User: The target is a bacterial DinB-like domain-containing protein: MALADVSTDLAFWRPSPERHNIAEIALHHAYFVRSVRGRLSGAGAGAPLEPFVLEGDEWFPVSDESRLTWHRIRDVVDTEQRRLAAVVVDAGADRAEAFDLVLGITCHAVYHAGQVQLIKRLRS

The starting binder is a 63-residue minibinder: SSFEELKEELREEADRALDGYDLEDFAEIIIEINEMILEGELTPEEIEEIAEILEEILRRRRR

In silico complex, binder last:
């Protein structure tokens, strides 16, 4: 997701009350990156992940910096991406599930990058 | 260009991975693409081209 040039004001701006802002999309993506990491770590049913930065499931409403700063949200995204990369390297590449999960999270990243780009164009 | 080289590498490593060999190189190119998307190093047009390649890979996976 193209987050590097997103100001705090843009990050929390909503195109309409029913739509997600960039900050929510970033958290949503990081949540799923974390989930893929858990599955690749051989987590299965018995290996819990550390708590996510916010409580909830899939979507984490944030309308301003009162819950998390934009800097902190960007840090969460970067951290989860680096953690996923480390697990993929350590696990090797001999599992069919790893192929599907890595491909799927890439498609997820492409999809949400499109949403972020659209929000940028709608605001400008 | 380096983007054309990236696409070629993605296709090549996907082919090898789909044939059951060496998923490690496929994972590395995918991680690189994810980082480029996050850092804004790809234009919207380049992201669309990546999406088309990913769709092709998905179709071959499910055959």
């Amino acid at each position: 997701m193209a987050l590097a040039d997103v100001s705090t004001d843009l990050a929390f701006w909503r195109p309409s009350p029913e739509r997600h802002n960039i900050a929510e999309i970033a958290l949503h993506h990081a949540y799923f990156v974390r989930s893929v990491r858990g599955r690749l770590s051989g987590a299965g049913a018995g290996a819990p992940l550390e708590p996510f930065v916010l409580e909830g499931d899939e979507w984490f409403p944030v309308s301003d910096e009162s819950r998390l700063t934009w800097h902190r949200i960007r840090d969460v995204v970067d951290t989860e991406q680096r953690r996923l990369a480390a697990v993929v390297v350590d696990a090797g590449a001999d599992r069919a599930e790893a192929f599907d999960l890595v491909l799927g999270i890439t498609c997820h990243a492409v999809y949400h990058a499109g949403q972020v780009q659209l929000i940028k164009r709608l605001r400008s | 260009s380096s983007f054309e080289e990236l696409k070629e590498e993605l296709r090549e490593e996907a082919d090898r991975a789909l044939d059951g060999y060496d998923l490690e190189d496929f994972a590395e190119i995918i991680i690189e693409i994810n980082e480029m998307i996050l850092e804004g190093e790809l234009t919207p047009e380049e992201i669309e081209e990546i999406a088309e390649i990913l769709e092709e890979i998905l179709r071959r996976r499910r055959r």

Where do they meet?

Reply: The binder's three helices lie against a largely nonpolar helical surface, within target residues V77 to R121, and reach the target's N-terminal loop. All structures and binding outcomes here come from computation, not experiment. Mutations are always in the binder, and the residues they contact are the target's.

User: What does F26Q do? In helix 2, F26 rests against target F99.

Reply: Predicted binding is weaker than for the start, and no reliable pose emerges. Polar glutamine probably cannot replace the contact between aromatic rings.

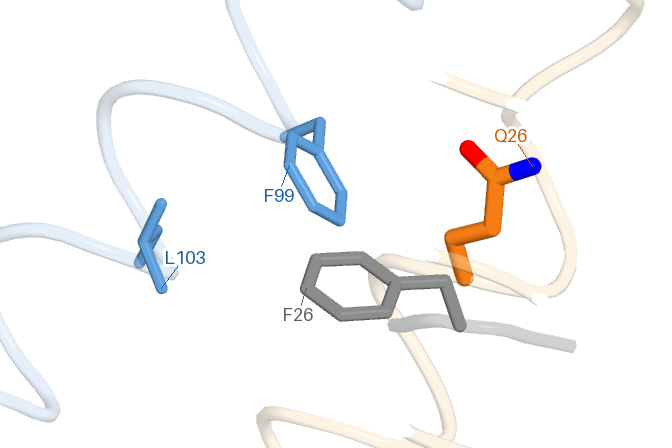
F26Q near target F99 and L103, with the old side chain gray, the new one orange and target residues blue. Throughout, dashed lines are the polar contacts of just the one model drawn; the text follows the consensus of the predictions, so the two can differ.

User: And L58K, in helix 3, where the leucine touches L103?

Reply: This mutant is more likely to bind, by the model, and becomes the running best. Lysine keeps the L103 contact, and binder L23 gains A98. Its long chain may pack while its charge stays in water.

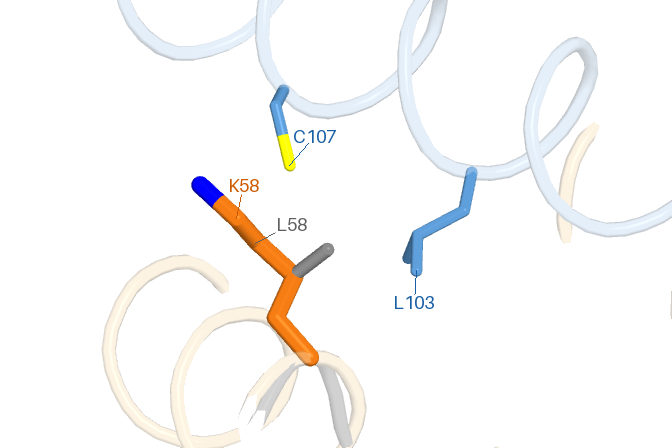
L58K beside target L103 and C107.

User: What about I31V with I37T, both in helix 2? I31 touches A85 and V88; I37 touches V110 and makes backbone hydrogen bonds with M1 and A2.

Reply: Predicted binding is about level with the running best, which stays. Binder V31 keeps only A85, and T37 only the A2 bond. The contacts don't explain why these losses cost so little.

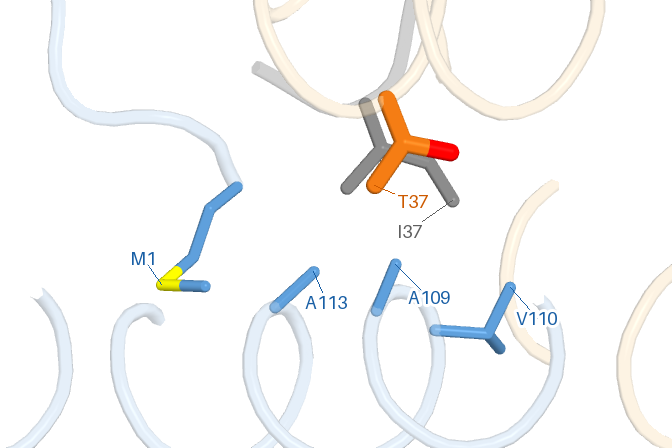
I37T with target M1, A109, V110 and A113.

User: Suppose I37L comes with I57R? I37 sits by V110 and the N-terminal loop, and I57, in helix 3, lies on F99 and L103.

Reply: The pair is computed to be unfavorable, leaving no dependable pose. A charge on that nonpolar patch may be costly, but neither mutation is isolated.

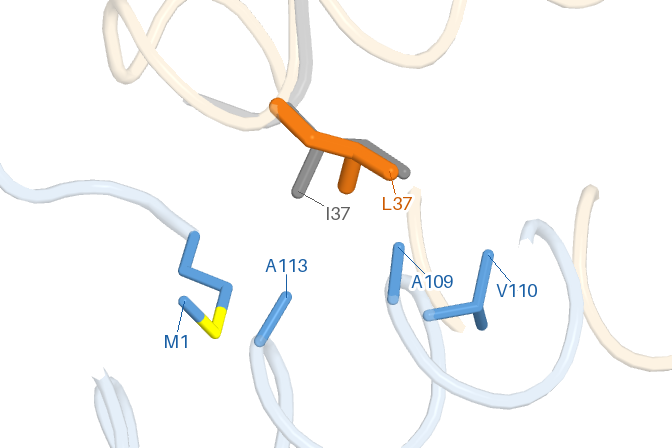
I37L with target M1, A109, V110 and A113.

User: How does R61L fare? This helix 3 arginine touches F99, hydrogen-bonds to the A96 backbone and forms a salt bridge with D100.

Reply: It is less likely to bind, by the model, and its placement is uncertain. Leucine can make neither polar interaction, which probably explains the drop.

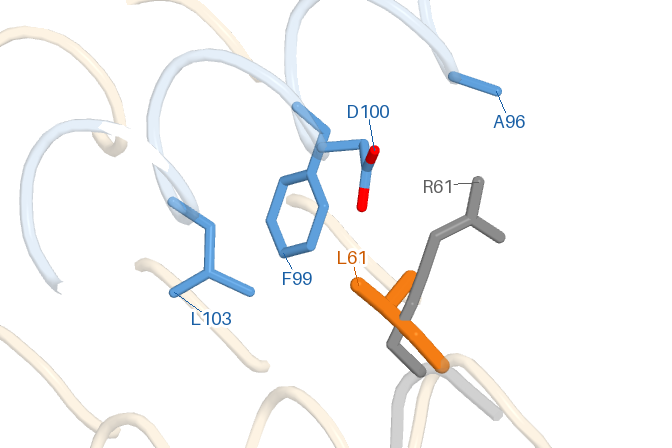
R61L among target A96, F99, D100 and L103.

User: What about P44D? That helix 3 proline only grazes Q117.

Reply: Predicted binding is stronger, so P44D joins L58K in the running best. Aspartate packs against Q117, hydrogen-bonds to it and forms a salt bridge with R121. Its negative charge seems well matched to this polar edge.

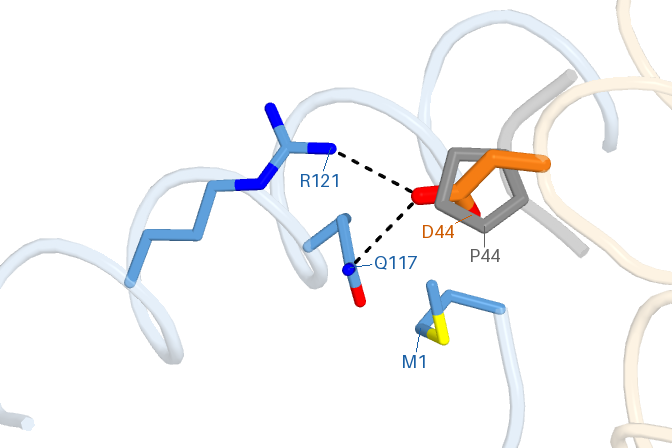
P44D with target M1, Q117 and R121.

User: And L38M together with R61L? L38, in helix 2, touches Q81 and bonds to L3 through its backbone, while R61 meets F99 and D100.

Reply: By the model, this mutant is far less likely to bind and has no trustworthy pose. R61L was already unfavorable in an earlier background, so methionine's share is unclear.

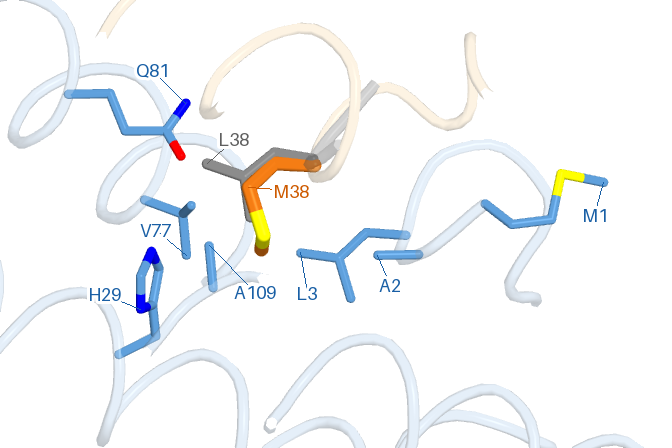
L38M near target M1, L3, V77 and Q81.

User: What if L38R is paired with L18Y? L38 meets L3 and Q81, and L18, in helix 1, lies against F99.

Reply: Predicted binding is much weaker. Binder R38 gains a D78 salt bridge and a Q81 hydrogen bond, and its backbone bond moves to A4. However, Y18 hardly reaches F99, and binder N34 loses T106. Those losses may outweigh the gains, though either mutation could be responsible.

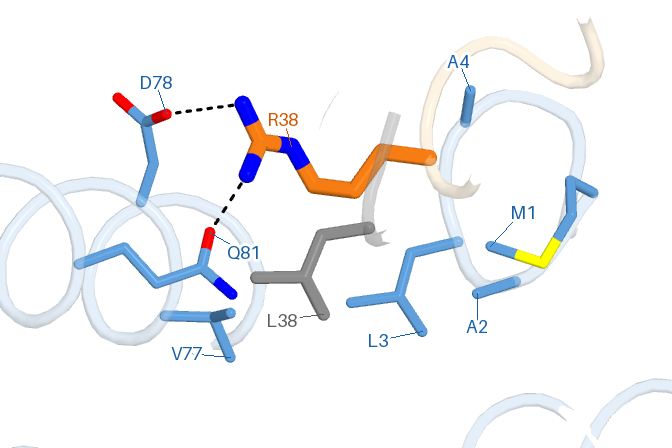
L38R near target A4, V77, D78 and Q81.

User: What does I30F do in helix 2, where isoleucine contacts V102 and T106?

Reply: It is computed to be roughly neutral and is not kept. The ring adds L103 while binder I47 loses V110, perhaps an even trade.

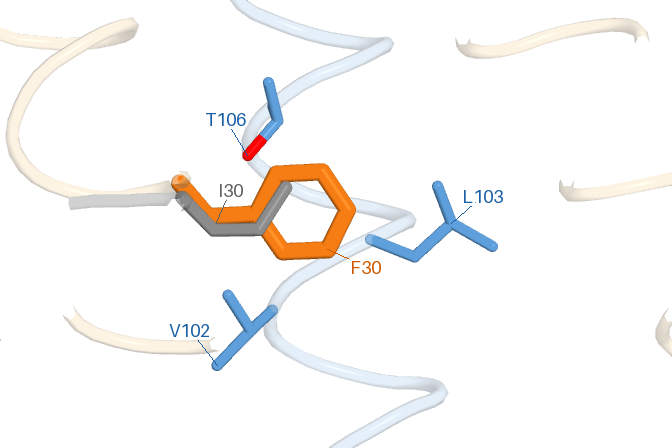
I30F against target V102, L103 and T106.

User: And L23M with I30V? L23, in helix 2, touches R95, A98 and F99, and I30 touches V102 and T106.

Reply: Predicted binding is much stronger, and both enter the running best. Methionine keeps the same partners, valine keeps only V102, and binder I37 gains packing with M1. A flexible chain and a smaller one may seat the helix better, but the credit can't be divided.

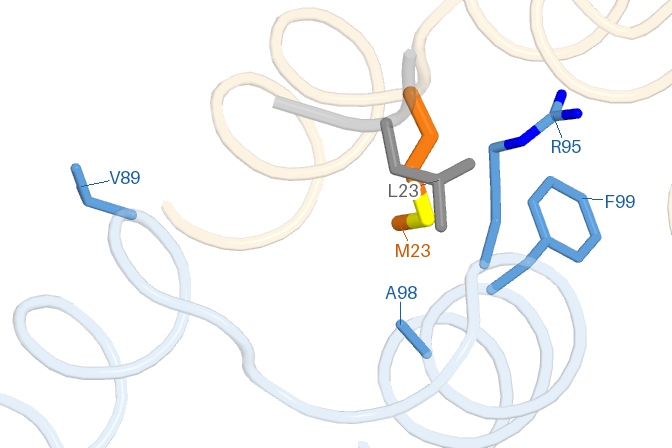
L23M near target R95, A98 and F99.

User: What about I31S with I37F? I31 now contacts L84, A85 and V88, and I37 contacts M1, A2, A109 and V110.

Reply: This combination is computed to be strongly unfavorable. Serine merely brushes A85, while phenylalanine keeps the backbone bonds, A109 and V110 but stops packing on M1. Stripping nonpolar cover from target L84 and V88 is a plausible cause, though the ring may contribute.

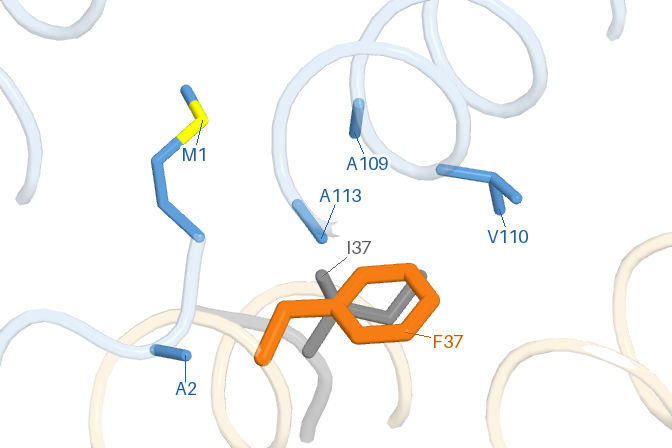
I37F with target M1, A2, A109, V110 and A113.

User: How about V30F, given that V30 touches V102?

Reply: The mutant is much less likely to bind, by the model, despite adding L103 and T106. Phenylalanine matched isoleucine earlier, so valine may suit this spot better than either, or the ring may fit poorly once the binder carries M23.

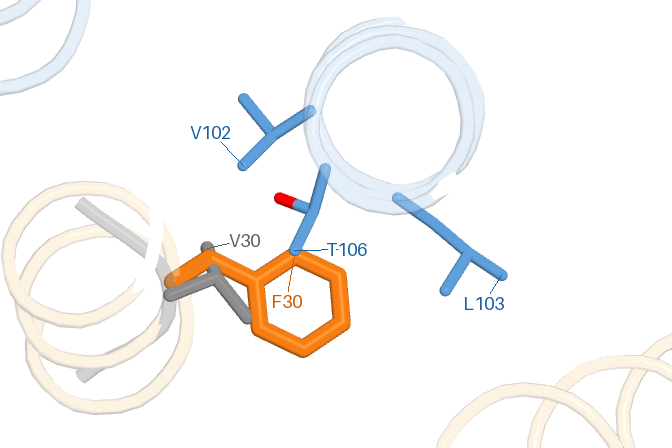
V30F against target V102, L103 and T106.

User: And E39Q? In helix 2, E39 sits near D78, another negative charge.

Reply: Predicted binding is essentially unchanged, so the running best stays. Glutamine only skims M1, A4 and D78, suggesting the repulsion matters little.

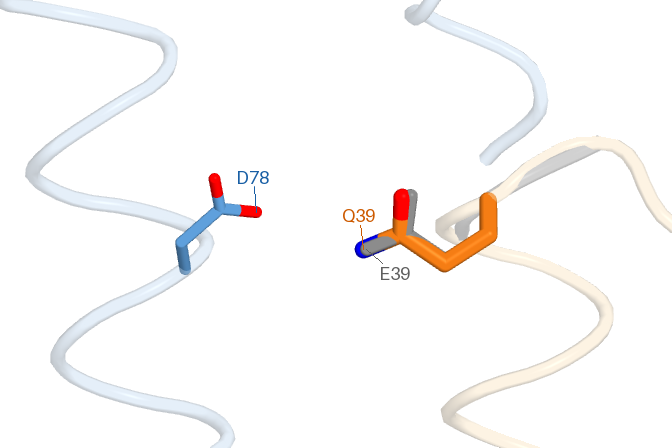
E39Q beside target D78.

User: What happens with A17E, where the helix 1 alanine lies against F99?

Reply: It is computed to be highly unfavorable, and no convincing pose remains. Glutamate is probably too large and too charged for a spot against that ring.

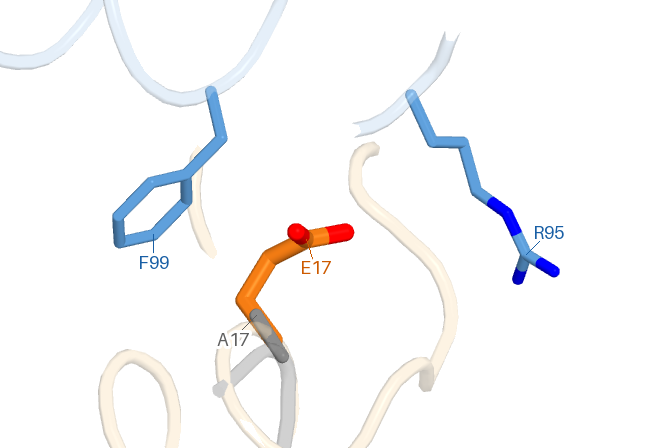
A17E near target R95 and F99.

User: What about I31L with N34Q? I31 covers L84, A85 and V88, and N34, in helix 2, hydrogen-bonds to T106.

Reply: This mutant is more likely to bind, by the model, and becomes the running best. Leucine keeps all three partners, and glutamine hydrogen-bonds to both Q81 and T106. Binder M23 gains V102, while I47 loses V110. Glutamine's extra reach may help, but its effect isn't separated from leucine's.

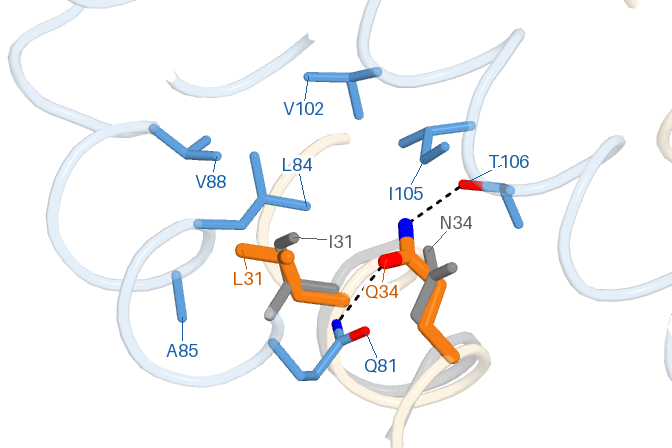
N34Q and I31L with target Q81, L84, A85, V88 and T106.

User: And A27I with V30F? A27, in helix 2, lightly touches V88 and V102, and V30 now meets V102 and T106.

Reply: Predicted binding is far weaker. Isoleucine packs against V88 and V102, and phenylalanine adds I105, but binder M23, F26 and L31 each lose a partner. The bulk may push the helix out of place. V30F was already unfavorable alone, so A27I's part is uncertain.

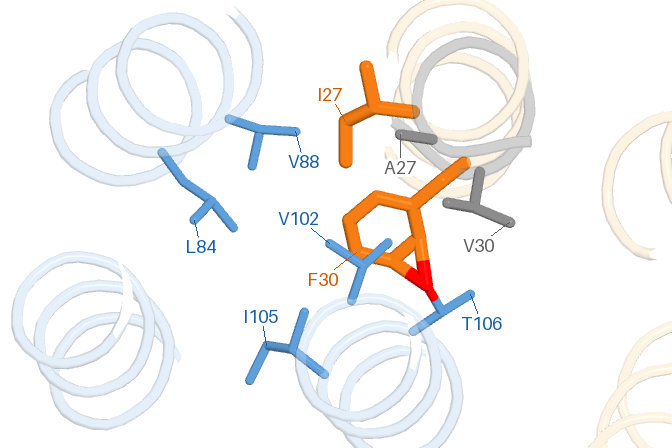
V30F and A27I near target V88, V102, I105 and T106.

User: What does M23R do? M23 lies on A98, F99 and V102.

Reply: The mutation is computed to be unfavorable. Arginine contacts D94, R95 and A96 instead, and binder Q34 loses both hydrogen bonds. The charge probably avoids the nonpolar patch, shifting the helix.

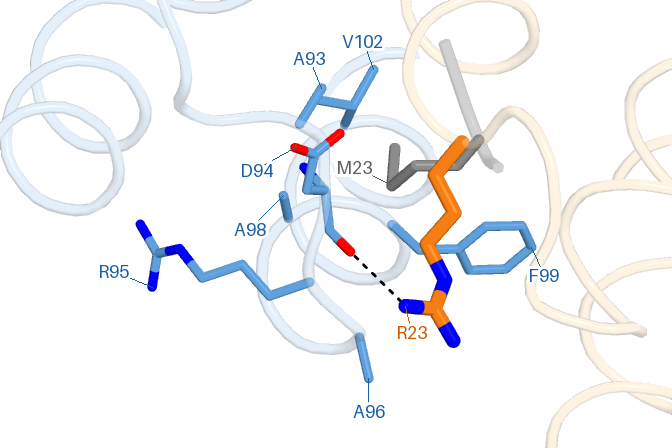
M23R near target D94, R95, A96, A98, F99 and V102.

User: Which design is best overall?

Reply: The one carrying L23M, I30V, I31L, N34Q, P44D and L58K. Its predicted binding is much stronger than the start's, with a confidently modelled interface: SSFEELKEELREEADRALDGYDMEDFAEIVLEIQEMILEGELTDEEIEEIAEILEEIKRRRRR

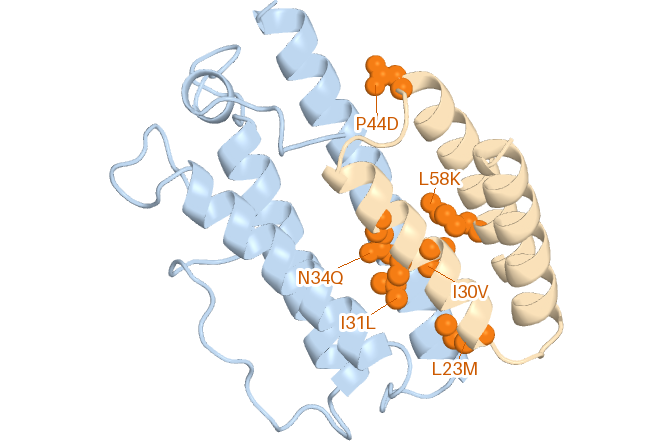
The final complex, with the target pale blue, the binder pale orange and side chains that differ from the start as orange spheres.

User: So what does this target want from a binder?

Reply: The predictions favor nonpolar cover around target F99, V102 and L103, supplied by binder A17, L18, M23, F26, V30 and I57, with small side chains at 17 and 30. Binder L31 covers L84, A85 and V88, while I37 and L38 provide aliphatic packing near the N-terminal loop.

Polar groups are favored where they have partners: binder Q34 between Q81 and T106, D44 by Q117 and R121, and R61 by D100. Lysine suits position 58, where its chain lies along L103.

The predictions argue against charge at binder 17 or 23, glutamine at 26, leucine at 61 and a ring replacing V30. Arginine at 38 or 57 and serine at 31 are suspect too, though they appear only in double mutants.